Side-chain substitutions in a nanobody against an aminoglycoside phosphotransferase domain-containing protein

The target, an aminoglycoside phosphotransferase domain-containing protein: MERWLRLAGDAIDPADAAYLRERRDGFAAAAAALTPQLPPGPIHGDALPRNVHVGPGGPVLVDLETFSADLREHDLVVMALSRDRYGLPAEAYDAFTTTYGWDVREWTGAAVLRGARETASCAWVAQHAPSNPKALTEFERRVASLRDGDETVRWYPF

The starting nanobody: QWQLVESGGGLVQAGGSLRLSCTASGRIARINTMGWYRQTAGNEREWVAFINRRGIARYADSVKGRFTISRDNAKNTVYLQMNSLKPEDTAVYYCARYDASDDLDEVAEYWGQGTPVTVSS

A model of the two together, with the target as the first chain:
């Protein structure tokens, strides 16, 4: 996400850029303490990749958005976020969790991964702000929703 | 009720100056961006300059250093000071506003009627 903030440059409020960097650092630190969790059952087993572990396997804490493809909980959190922010219907989410056999929202670490993903999604929109006033306005809505702690504000897919 | 009222267009000689203004009426979202597009005959509208509520401004490369955007939040008015005007600046200038609301999925988009600017050589 640092590249996207650099591309945004002075088109965004420097206080918002600082806020997103503070969020990134906070969630990276929290992610270092996570223990991956899979629900018990026949569909789950030991399938969780070992690189999901924060410990000896990899530097998850610093490059969480870069390592997101290696963490199964990251993929599940993307689906949950799509329900809450991007208008995925609740029925479609329920069908997904029924097929998968676990709702990642039951795991306490989901909030940490969600926060990291939300932060990265703001930076993604920010890179378009220099040449797109609609993207700048959406960026400001997203940041305001995070500052207000409002998880119900819908985000326009960009 | 949420109209954008533009003024300040007209005819000016090359090297001259104009000041456009645009006043928003109606309900105003706390997150908004206002500014200007322009359109020449036979072409798509092009981005000119925009400013957010906090005063952060951006300019198209073609107008940097010649145009200055500013806003008066108390009057809900955005201004475009156009200096060192060139014949290439001849266009219809459209005020635009983007509002973000917590209760809408999309950024709302509002347009003025357009104000013609002609720069004679």
């Amino acid at each position: 996400m640092e590249r996207w903030l650099r591309l945004a440059g002075d088109a965004i409020d420097p206080a918002d850029a600082a806020y997103l960097r503070e969020r990134r650092d906070g969630f990276a630190a929290a992610a270092a303490a996570l223990t991956p969790q899979l629900p018990p059952g026949p569909i789950h087993g030991d399938a969780l990749p070992r690189n999901v572990h924060v410990g000896p396997g990899g530097p998850v804490l610093v490059d969480l958005e870069t390592f997101s493809a290696d963490l199964r909980e990251h993929d599940l959190v993307v689906m949950a976020l799509s329900r809450d922010r991007y208008g995925l219907p609740a029925e479609a989410y329920d069908a997904f969790t029924t097929t998968y056999g676990w709702d990642v929202r039951e795991w306490t670490g989901a909030a940490v991964l969600r926060g990291a993903r939300e932060t990265a999604s703001c930076a993604w929109v920010a890179q378009h702000a220099p040449s797109n006033p609609k993207a700048l306005t959406e960026f400001e809505r997203r940041v305001a929703s995070l500052r207000d702690g409002d998880e119900t504000v819908r985000w326009y897919p960009f | 009720q949420w109209q954008l009222v533009e003024s300040g267009g007209g005819l000016v000689q090359a090297g001259g100056s104009l000041r456009l203004s645009c006043t928003a009426s109606g309900r105003i979202a706390r997150i908004n961006t206002m500014g200007w597009y322009r359109q020449t005959a036979g072409n798509e509208r092009e981005w000119v300059a925009f400013i957010n509520r906090r005063g952060i401004a951006r300019y198209a490369d073609s107008v940097k250093g010649r145009f200055t955007i500013s806003r008066d939040n108390a009057k809900n008015t955005v201004y475009l000071q156009m200096n060192s005007l060139k014949p290439e600046d001849t266009a219809v200038y459209y005020c635009a506003r983007y509002d973000a609301s917590d209760d809408l999925d999309e950024v709302a988009e509002y347009w003025g009627q357009g104000t013609p600017v002609t720069v004679s050589s």

The site comprised a helical stretch of the target, including P133, K134, T137, E140 and R141, and loops bearing D10, D13, P130, R154 and Y156. All structures and effects of substitution were inferred by computation rather than measured. Residues are numbered sequentially along each chain. Every substitution was made in the nanobody, and each mutant was compared with its parent, the best design up to that point.

1. N52K replaced a CDR2 asparagine that hydrogen-bonded to target E140. The result was probably a far worse binder. The mutant could not be placed reliably on the target, so its contacts were unknown. Although lysine complements glutamate in charge, it may have been too long for a space suited to a short amide.

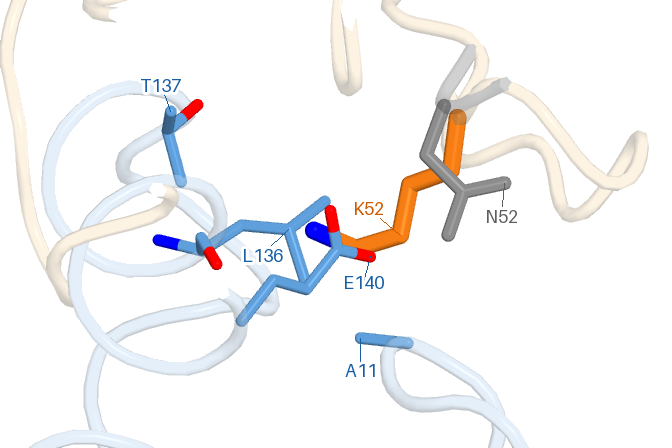
N52K laid onto the parent's pose, with the old side chain gray, the new one orange and target residues, including T137 and E140, blue. Here and below, any dashes link polar atoms that lie close in one sampled model; the text counts only contacts that most of the models share.

2. R58W removed a CDR2 arginine that formed a salt bridge with target D10, lay against A11 and P130, and hydrogen-bonded to the P130 backbone. Here, predicted binding got worse. No dependable model of the complex emerged. Tryptophan offers ample surface, but presumably could not replace arginine's charge and hydrogen-bonding geometry.

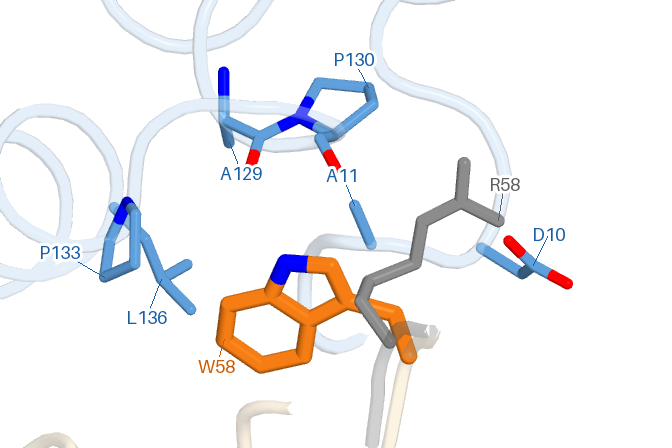
R58W superimposed on the parent's pose, near target D10, A11 and P130.

3. Y98R changed a CDR3 tyrosine that rested on target P133, K134 and T137. The parent was predicted to remain the better binder by far. The mutant's position was uncertain, but losing a flat ring and bringing a positive charge near target K134 were both plausible penalties.

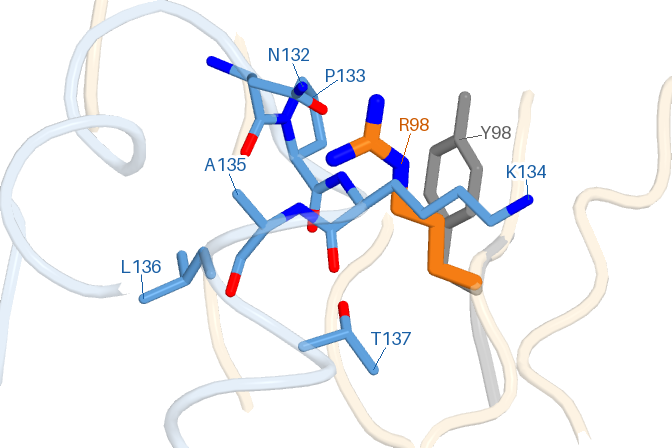
Y98R laid onto the parent's pose, beside target P133, K134 and T137.

4. D105E lengthened a CDR3 aspartate that touched target R154 and formed a salt bridge with it. The likely effect was stronger predicted binding, and the mutant became the parent. E105 still touched R154, without the salt bridge in this model, and its backbone hydrogen-bonded to target R141. Nanobody R54 gained a salt bridge to target E140, and nanobody A100 met target T137. The benefit may therefore have come from a small resettling of the interface.

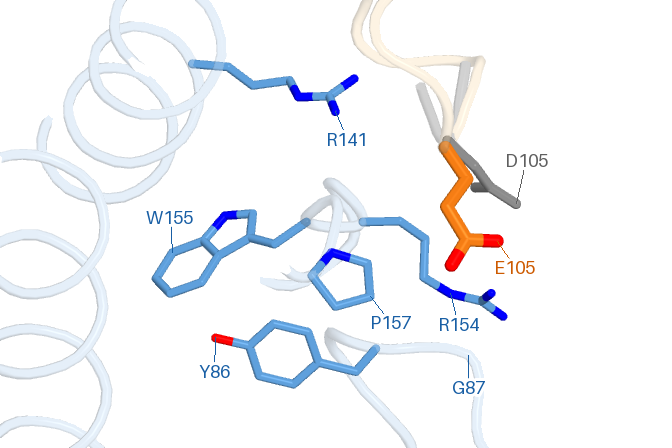
D105E with target R141, R154 and W155.

5. T33V exchanged a hydroxyl for a methyl group in CDR1, where threonine had hydrogen-bonded to target T137. Recognition of the target was predicted to improve, and the substitution was carried forward. V33 nestled against target L136 and T137, although nanobody A100 lost its contact with T137. Nonpolar packing was apparently worth more here than a hydrogen bond, which must compete with bonds to water.

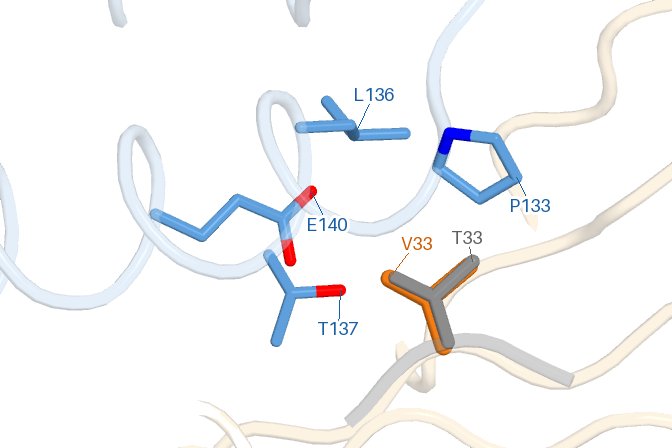
T33V beside target L136 and T137.

6. V107I enlarged a CDR3 valine in contact with target K134, T137 and E138. Versus the parent, the mutant was expected to bind about equally well, and valine was retained. I107 kept those contacts and also reached target Y156, so an added contact did not necessarily bring an advantage.

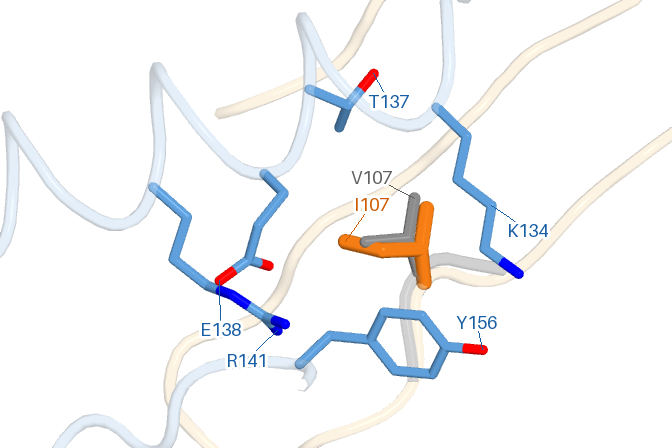
V107I among target K134, T137, E138 and Y156.

7. E105D restored the original aspartate. In the current parent's model, E105 touched target R154, now with a salt bridge, and hydrogen-bonded through its backbone to target R141. The change was computed to be roughly neutral, and E105 stayed. D105 kept all but the salt bridge, while nanobody E106 gained a backbone hydrogen bond to target R141. With V33 present, either acid seemed adequate; the contacts did not explain why the earlier preference had faded.

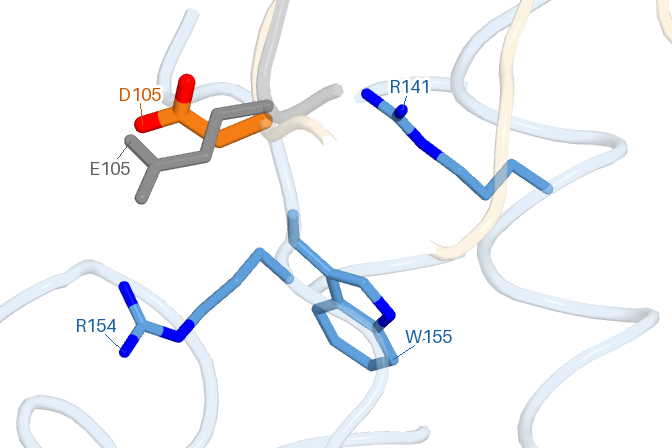
E105D with target R141, R154 and W155.

8. Y98W put a larger ring system where tyrosine lay against target P133, K134 and T137. In this case modelled binding got better, and the mutant became the parent. W98 touched the same residues, and nanobody F50 gained contact with target S131. Taken with Y98R, this suggested that the patch favored a broad aromatic face over a flexible, charged chain.

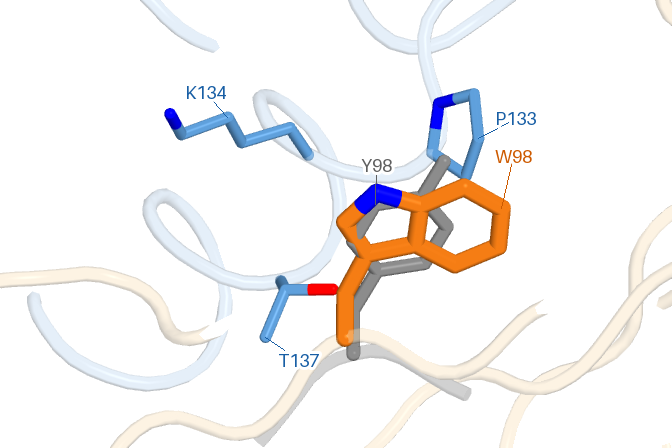
Y98W against target P133, K134 and T137.

9. I31H introduced a polar ring into CDR1, where isoleucine contacted target E140 and R141. The mutant was predicted roughly to match the parent, which was kept. H31 preserved both contacts, suggesting that the position need not be strictly hydrophobic. Nanobody D102 also came near the similarly charged target D148, with no evident net cost.

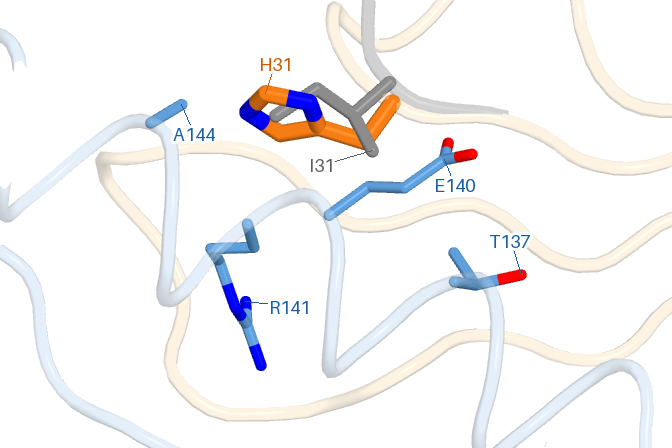
I31H near target E140 and R141.

10. F50M replaced a CDR2 phenylalanine seated against target S131, P133 and L136. The expected effect was weaker binding. M50 reached only P133, and nanobody framework residue W47 lost contact with target S131. The rigid ring probably filled this space more completely than a slender, flexible methionine could.

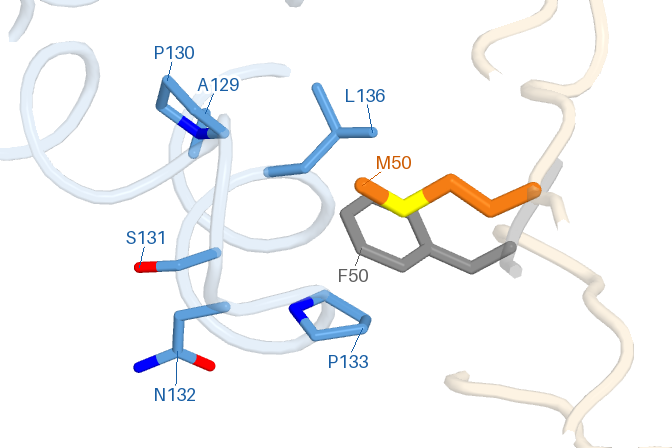
F50M with target S131, P133 and L136.

11. R58E reversed the charge of the arginine that paired with target D10 and engaged A11 and P130. Predicted recognition deteriorated sharply, and no trustworthy binding arrangement was found. Both substitutions at this position removed the positive charge, but glutamate would also repel target D10, which may explain why it fared worse against its parent than tryptophan had.

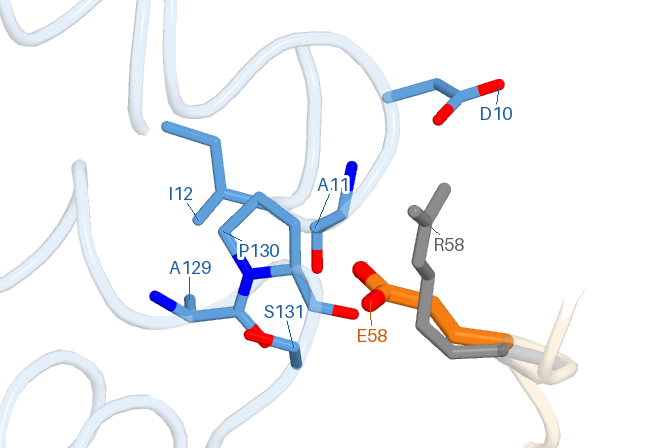
R58E superimposed on the parent's pose, near target D10, A11 and P130.

12. I31L moved the branch point of the side chain lying against target E140 and R141. Compared with the parent, the mutant was predicted to be the weaker binder. L31 held R141 but lost E140, and nanobody D102 parted from target V153. Since histidine had kept the E140 contact and was tolerated, shape seemed to matter more than hydrophobicity.

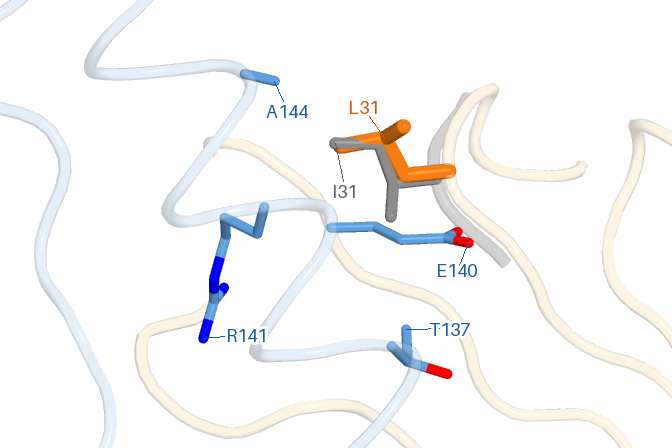
I31L near target E140 and R141.

13. A100M placed a long side chain where a CDR3 alanine touched target R141. This gave, by prediction, a far worse binder. M100 still touched R141, and nanobody I56 gained contact with target A11. However, nanobody S101 and E105 lost their backbone hydrogen bonds to target R141, and nanobody D102 lost target V153. The added bulk probably disturbed the fit of the loop around the arginine.

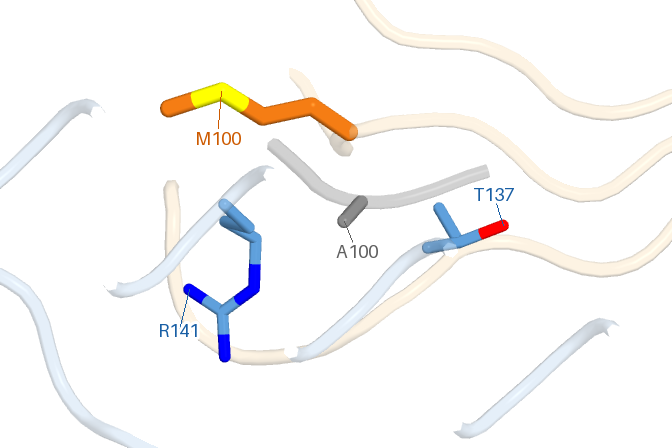
A100M beside target T137 and R141.

14. S101A removed the hydroxyl of a CDR3 serine whose backbone hydrogen-bonded to target R141. Computed binding stayed about where it was, and serine was retained. A101 made the same bond, as was reasonable for an interaction belonging to the main chain.

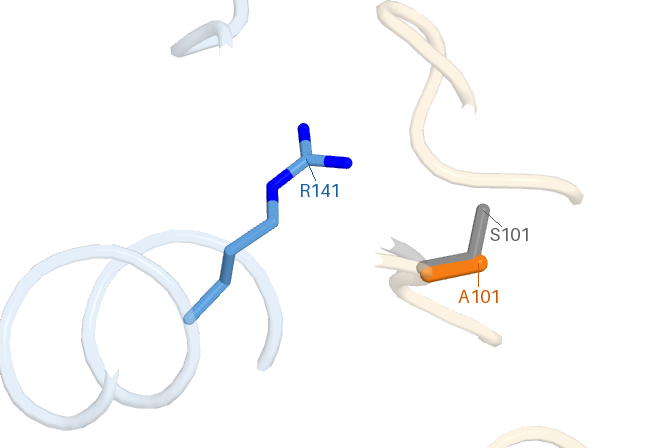
S101A with target R141.

15. R54P removed a CDR2 arginine that lay against target D13 and formed salt bridges with D13, D16 and E140. The mutant was expected to bind about as well as the parent, and was not adopted. P54 made no persistent contact with the target. The contacts did not explain this tolerance, although salt bridges often return little more than the cost of desolvating their charges.

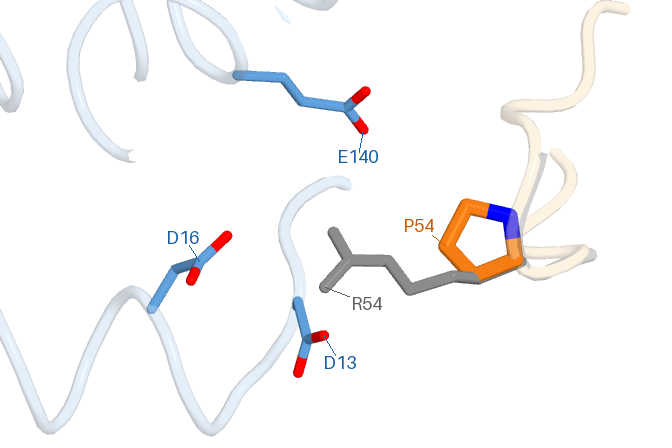
R54P near target D13, D16 and E140.

The best design was T33V/Y98W/D105E, which had a confidently modelled interface and was predicted to bind far better than the starting nanobody: QWQLVESGGGLVQAGGSLRLSCTASGRIARINVMGWYRQTAGNEREWVAFINRRGIARYADSVKGRFTISRDNAKNTVYLQMNSLKPEDTAVYYCARWDASDDLEEVAEYWGQGTPVTVSS

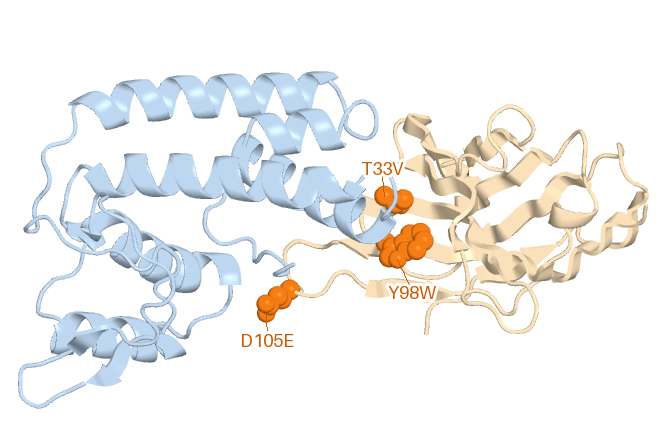
The final complex, with the target pale blue, the nanobody pale orange and the side chains of T33V/Y98W/D105E as orange spheres.

Against this target, the predictions favored close nonpolar packing from S131 to T137, supplied by the nanobody's valine at 33, phenylalanine at 50 and tryptophan at 98. They also favored particular polar partners: asparagine at 52 for target E140, and arginine at 58 for target D10 and the P130 backbone. Target R141 was best served by CDR3 backbone hydrogen bonds, with a small residue at nanobody position 100. Position 31 suited isoleucine or histidine, which reached both target E140 and R141, while glutamate at 105 was at least as good as aspartate.

Nanobody positions 54, 101 and 107 tolerated the substitutions tried. The changes to avoid, by prediction, were a long positive side chain at 52 or 98, methionine at 50, leucine at 31, added bulk at 100, and loss of arginine at 58, especially to an acid.